The target is an outer membrane beta-barrel protein from an unclassified Flavobacterium, possibly a single domain of it.

Target sequence: MKKIFLTLIFALAINSLTAQNEAVETKPIGFNQWSFELAGGFNKPQRPMTAGYSTSVVSPYTVELGARYMFNNKFGLKADFGYNSFTGKNESIDFDSKYYRVDIQGVANLGRMMSFETWTNTFGLLGHAGFGLSFLERKDPTYVKDRMGNFMIGVTGQIKLTDRIALTGDFTTITNAKQSFAFDGASTNNIRGFNGSLFTGTVGLTV

Starting nanobody, numbered sequentially along the chain: QVQLQESGGGLVQAGGSLRLSCAASGNSISKYDMGWYRQAPGKEREFVAAIGTKGKTHYADSVKGRFTISRDNAKNTVYLQMNSLKPEDTAVYYCASYVPQYWGQGTQVTVSS

Predicted starting complex, target first:
């Protein structure tokens, strides 16, 4: 298992480097088409939550990574992966559950589209929206696994640190489709439409 | 596969006390979070109290300070001590377990003014 996992990570890294090099070599000068993002922060699962279970208002922790390809200086696509840990806080019954997601998103450079950005040389504002798959897992006292779809929408602010690196801040709302368990894993939920909701807030780097 | 049976309900004067019991059978409750809910006529079932496997408790705001949930894993039983009862506490009280979720049949508590 560990050897297979390391092999997969190594293969993904090699493929990413190869694709990145090819894209850089074939594109006109003047903008970066590929960006890689790594961010961490916090979350808040809103609903469904079982009565007696809650997270803190600002719930640690969330980790995200992704790749973005910009077609032009206004629009692009993003593929990303997110990991969220939920734990019981603030007089909650103890629990520990995990929420994973994989998404494809459209990206729009809102700063350029609005034309009133006073920080044009250093600051950027991106909107993003997309959909994908999510997985909820809780191991104790009984193993719980839930598979669902998601839709997400959010905004990312960027501050250029160098020609290649930007500091990012992101706020995203995620709506889950057909979520069968509460985020705490303690009870089942009535499966219909878009029945789950959580927020994430992250700070990260884009290269 | 847990079967839950509530007992201890009845009629009581406002300001009085009752102790509800929830006896479990079919499996040990030692590894499950447990809770109490109630449902008044014409209302949705509402949360009252919960207790975790390690004894941590949580209460609804309407009962905090008046009700105490406890568990005795050796007797496979969960208790709800209800003090300073009000007419608004009148409802059918249900015991529940979490993951998997099981419900008892309910016990009637009536608080007269």
């Amino acid at each position: 298992m560990k050897k297979i996992f390391l092999t997969l990570i190594f293969a993904l890294a090699i493929n990413s480097l190869t694709a990145q090099n090819e894209a850089v070599e074939t594109k006109p000068i003047g903008f970066n088409q590929w960006s890689f993002e790594l961010a961490g922060g916090f979350n808040k699962p809103q609903r469904p939550m079982t009565a007696g279970y809650s997270t803190s208002v600002v719930s640690p922790y969330t980790v995200e990574l992704g790749a973005r390809y910009m077609f032009n200086n206004k629009f692009g696509l993003k593929a990303d992966f997110g990991y969220n840990s939920f734990t019981g806080k603030n007089e909650s019954i103890d629990f520990d559950s995990k929420y994973y997601r994989v998404d494809i998103q459209g990206v729009a450079n809102l700063g350029r589209m609005m034309s009133f950005e006073t920080w044009t040389n250093t600051f950027g504002l991106l909107g993003h929206a997309g959909f994908g798959l999510s997985f909820l897992e809780r191991k104790d006292p009984t193993y719980v696994k839930d598979r669902m779809g998601n839709f997400m929408i959010g905004v990312t602010g960027q501050i250029k640190l160098t020609d290649r690196i930007a500091l990012t801040g992101d706020f995203t709302t995620i709506t889950n489709a057909k979520q069968s368990f509460a985020f705490d894993g303690a009870s089942t939920n009535n499966i219909r439409g878009f029945n789950g909701s959580l927020f994430t807030g992250t700070v990260g780097l884009t290269v | 596969q847990v079967q839950l049976q509530e007992s201890g309900g009845g009629l009581v004067q406002a300001g009085g006390s009752l102790r509800l019991s929830c006896a479990a059978s079919g499996n040990s409750i030692s590894k499950y979070d447990m809770g109490w809910y109630r449902q008044a006529p014409g209302k949705e079932r509402e949360f009252v109290a919960a207790i975790g496997t390690k004894g941590k408790t949580h209460y609804a705001d309407s009962v905090k300070g008046r009700f105490t949930i406890s568990r005795d894993n050796a007797k496979n039983t969960v208790y709800l001590q209800m003090n300073s009862l009000k007419p608004e506490d009148t409802a059918v009280y249900y015991c529940a377990s979490y993951v998997p979720q099981y419900w008892g049949q309910g016990t009637q508590v009536t608080v007269s003014s």

All structures and changes in binding described here were computed, and none was checked by experiment.

We began with I51->V in the nanobody's CDR2, and predicted binding was essentially unchanged. The isoleucine only grazed target I93, and so did the valine. Trimming one carbon from so marginal a contact apparently cost nothing, and the starting sequence remained the working design.

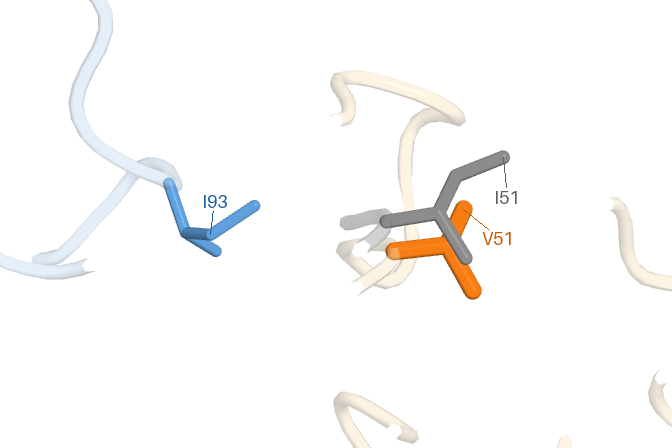
I51->V beside target I93, with the old side chain in gray, the new one in orange and the target in blue. Each close-up shows one of several predicted models, with close polar atoms joined by dashes; the description keeps to bonds found in a majority of the models.

The next step, D33->E in CDR1, was disfavored by the calculation. Both acids hydrogen-bonded to target Y53, packed against it and formed a salt bridge with target R138. The longer glutamate, however, rested on target P141 instead of I93, and the nanobody's V99 lost its backbone hydrogen bond to target T142. That loss may have contributed, and we kept the aspartate.

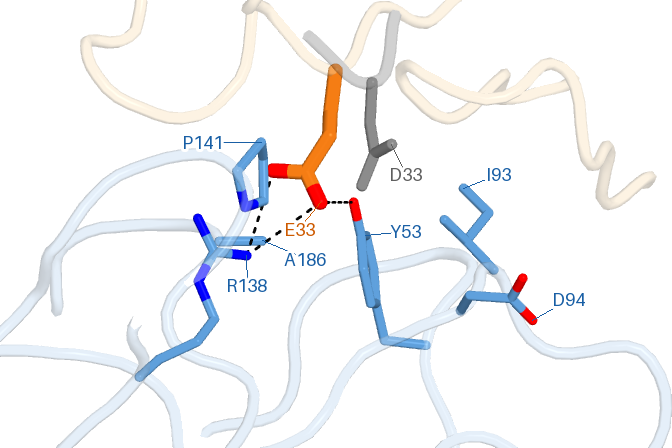
D33->E with target Y53, I93, D94, R138, P141 and A186.

With G52->P in CDR2, the nanobody was predicted to bind far more weakly. The glycine had only brushed target I93, and the proline variant gave no reliable model of the complex, so there were no new contacts to inspect. Proline adds bulk and restricts the backbone, and either could have disturbed this loop. The glycine stayed.

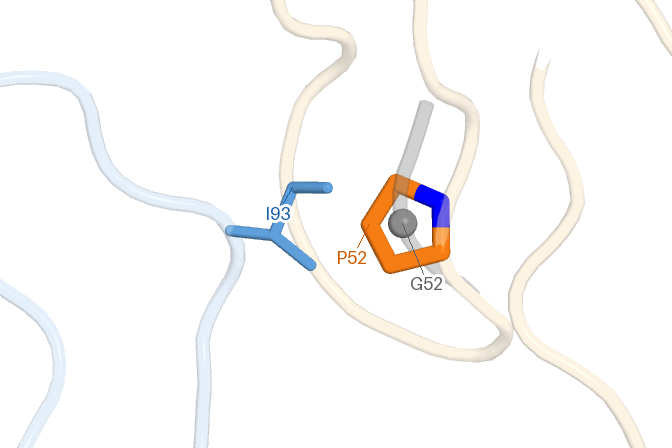
G52->P next to target I93.

The calculation favored H58->N, also in CDR2. The histidine had packed against target G52 and E91 and hydrogen-bonded to the backbone of E91. Asparagine kept that bond and the G52 contact, while its packing moved from E91 to I93. A compact amide seemed to fit this target loop better than a ring, without giving up the polar interaction. This became the working design.

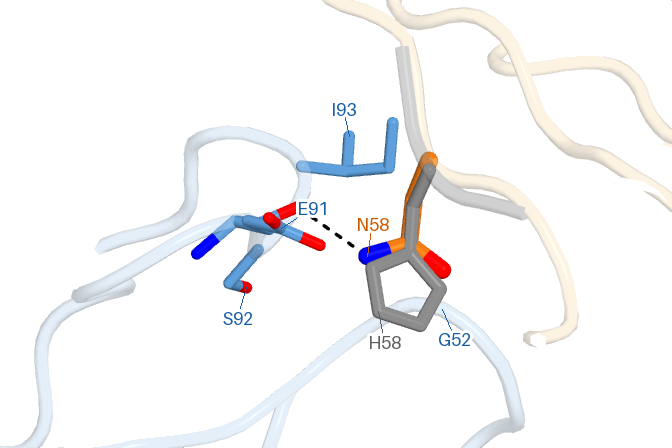
H58->N with target G52, E91, S92 and I93.

On that background, Y32->E in CDR1 made no appreciable difference to predicted binding. The tyrosine had lain against target T142, whereas glutamate found no lasting partner, and the nanobody's V99 again lost its backbone bond to T142. The contacts did not explain why these losses were tolerated, and we left the tyrosine in place.

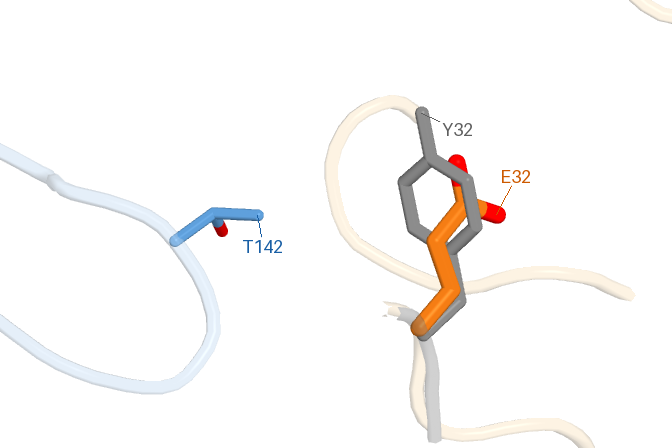
Y32->E near target T142.

Next door, D33->V was strongly disfavored by the calculation. In the working design, the aspartate packed against target Y53 and hydrogen-bonded to it, though it no longer bridged to R138. With valine, the complex could not be modelled with confidence. A hydrocarbon side chain cannot make that hydrogen bond, which suggested a need for a polar partner here. We discarded the mutation.

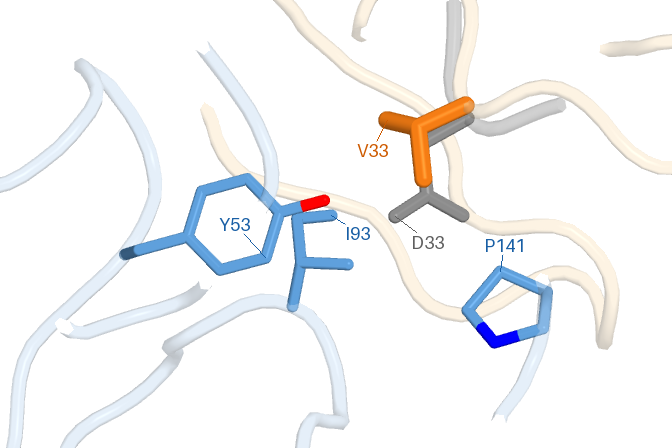
D33->V with target Y53, I93 and P141.

N58->Y in CDR2 was predicted to bind much more weakly. Tyrosine packed against target A51 and G52, but gave up the asparagine's contact with I93 and its bond to the E91 backbone. The damage spread: nanobody F47, A50 and T53 lost their packing on target G52, I93 and P141, respectively. The large ring probably pushed the surfaces out of register, so asparagine was retained.

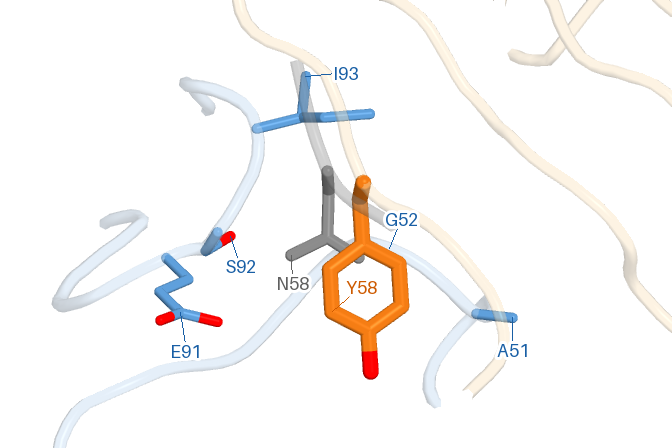
N58->Y with target A51, G52, E91, S92 and I93.

Back in CDR1, Y32->V left predicted binding about where it was. Like glutamate, valine made no persistent contact in place of the tyrosine's packing on target T142. That packing therefore seemed to contribute little, and the working design stood.

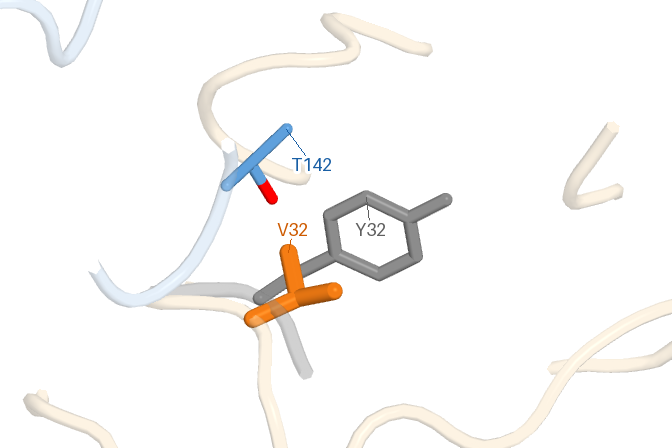
Y32->V near target T142.

K31->M, one position earlier, was neither favored nor disfavored by the calculation. Lysine and methionine both just skimmed target P141 and T142. The positive charge appeared dispensable at this edge of the interface, but removing it offered no gain, and we kept the lysine.

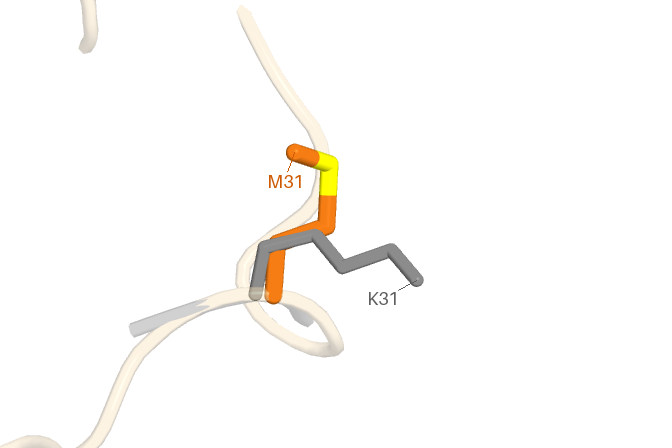
K31->M, with no target residue close enough to be drawn.

K31->R at the same position was also predicted to bind about as well as the working design. Arginine preserved the charge and offered more hydrogen-bond donors, yet made only the same glancing contacts with target P141 and T142. It was not carried forward.

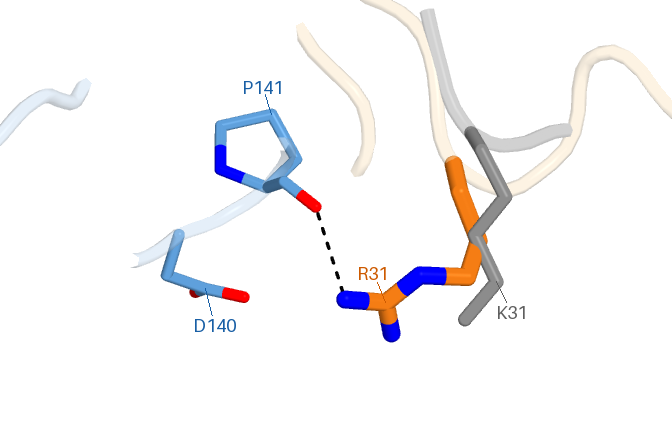
K31->R with target D140 and P141.

In CDR3, V99->G was predicted to bind more tightly. The valine had packed against target F181, A186 and S187, while its backbone hydrogen-bonded to T142 and to the backbone of A186. Glycine shed the packing but kept both bonds, and the nanobody's Q101 now settled against target S187. The useful part of this residue seemed to be its main chain, and removing the side chain may have let the loop seat more comfortably. The glycine joined N58 in the working design.

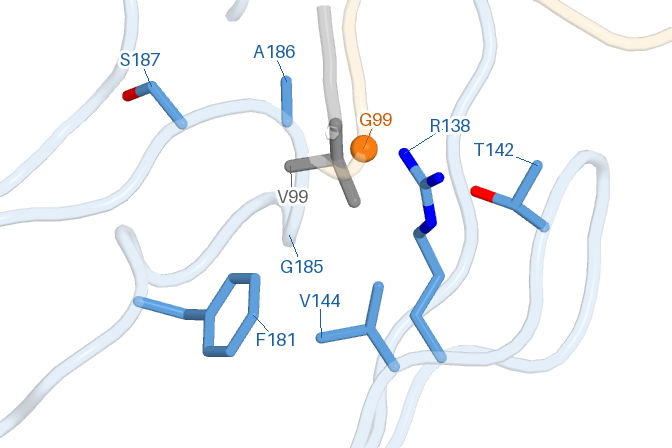
V99->G with target R138, T142, V144, F181, G185, A186 and S187.

We then revisited D33->E in CDR1, and on this background the calculation found no real change. Glutamate kept the hydrogen bond and packing with target Y53, and added contact with P141 and a salt bridge to R138. This time the backbone bond from nanobody position 99 to target T142 survived. The same mutation could thus fare differently in a different setting, although the extra contacts brought no predicted benefit. Aspartate stayed.

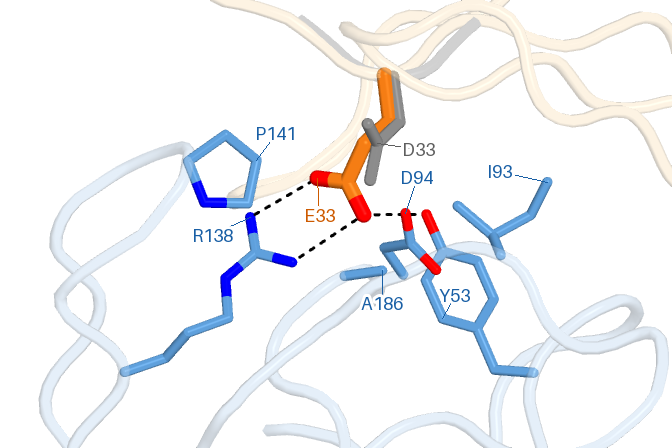
D33->E with target Y53, I93, D94, R138, P141 and A186.

For N58->L in CDR2, the prediction was much weaker binding. Leucine packed against target G52, E91 and S92, and the nanobody's D33 picked up contact with target I93. But position 58 lost its own I93 contact and its hydrogen bond to the E91 backbone. Leucine is close to asparagine in shape, so the missing polar group was the likely cause, consistent with tyrosine's loss of the same bond. We kept the asparagine.

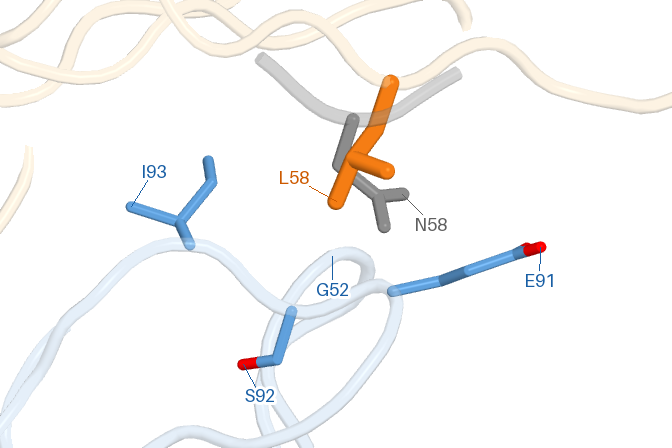
N58->L with target G52, E91, S92 and I93.

The calculation heavily disfavored Y98->D in CDR3. The tyrosine had packed against target T50, Y53 and A186, spanning two stretches of loop. Aspartate held on to A186 alone and formed a salt bridge with target R138. A new charge pair apparently could not replace the broad surface of the ring, so the tyrosine remained.

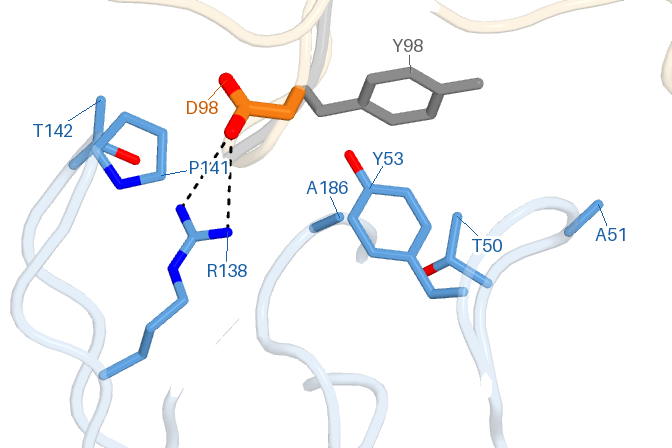
Y98->D with target T50, A51, Y53, R138, P141, T142 and A186.

Beside it, G99->R was predicted to bind more weakly. Arginine kept both backbone hydrogen bonds and added packing against target V144, F181 and A186, but the nanobody's Q101 came away from target S187. As with valine, a side chain here made contacts of its own, seemingly at the expense of the loop's overall fit. We stayed with glycine.

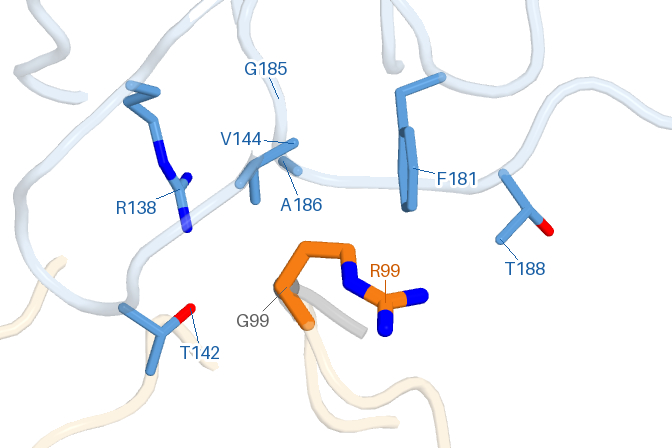
G99->R with target R138, T142, V144, F181, G185, A186 and T188.

G52->A in the nanobody's CDR2 was sharply disfavored by the calculation. Alanine packed against target I93, which glycine had only grazed, so the contacts alone did not account for the drop. Together with the proline result, it suggested that this spot had no room for a side chain, or needed a backbone shape that only glycine readily adopts. The mutation was dropped.

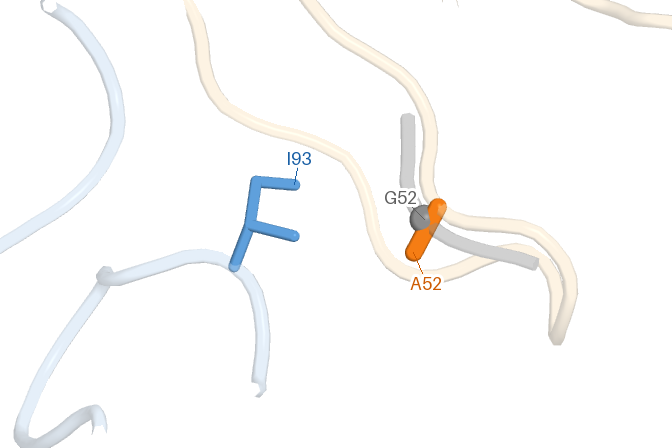
G52->A next to target I93.

With Y32->H in CDR1, predicted binding held level. The smaller ring made only faint contact with target T142, where tyrosine had packed against it. Acidic, aliphatic and aromatic replacements had all been tolerated here, and the working design did not change.

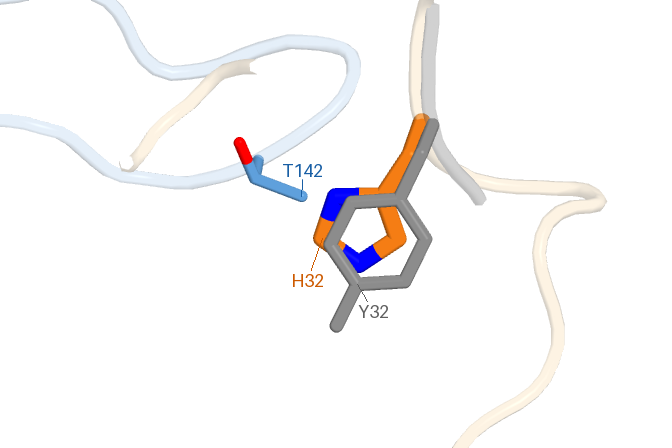
Y32->H near target T142.

The best design overall carried H58->N/V99->G. It was predicted to bind far more tightly than the starting nanobody, with moderate confidence in the modelled interface.

Final sequence: QVQLQESGGGLVQAGGSLRLSCAASGNSISKYDMGWYRQAPGKEREFVAAIGTKGKTNYADSVKGRFTISRDNAKNTVYLQMNSLKPEDTAVYYCASYGPQYWGQGTQVTVSS

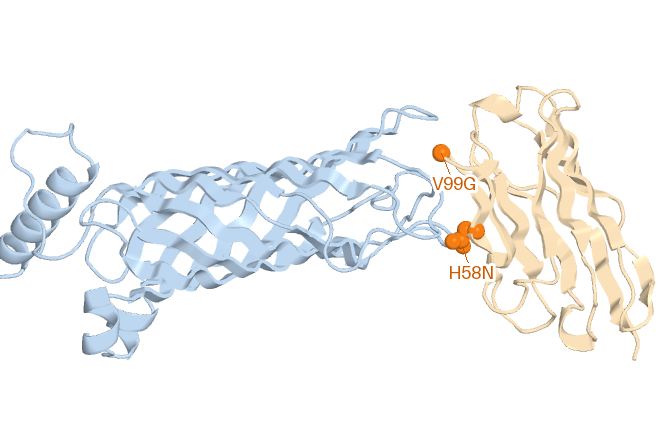
The whole final complex, with the target in pale blue, the nanobody in pale orange and the positions of H58->N/V99->G as orange spheres.

So what did this target want from a binder? The predictions favored a close fit to its loops, with small residues in the tight places. At nanobody position 58, that meant a compact polar side chain, asparagine, bonded to the backbone of target E91. At 99 it meant glycine, whose backbone bonded to target T142 and A186, and nanobody position 52 also called for glycine. Position 98 favored a broad aromatic ring across target T50, Y53 and A186, and position 33 an acid hydrogen-bonded to target Y53, with aspartate the safer choice.

Around these, the model placed nanobody K56 and K64 in salt bridges with target D94 and E91, and F47 against target A51 and G52, though no mutation tested them. Nanobody positions 31, 32 and 51 were indifferent to the changes tried. The predictions argued against adding a side chain at 52 or 99, putting a bulky or purely hydrophobic one at 58, removing the polar group at 33, or trading the ring at 98 for a salt bridge.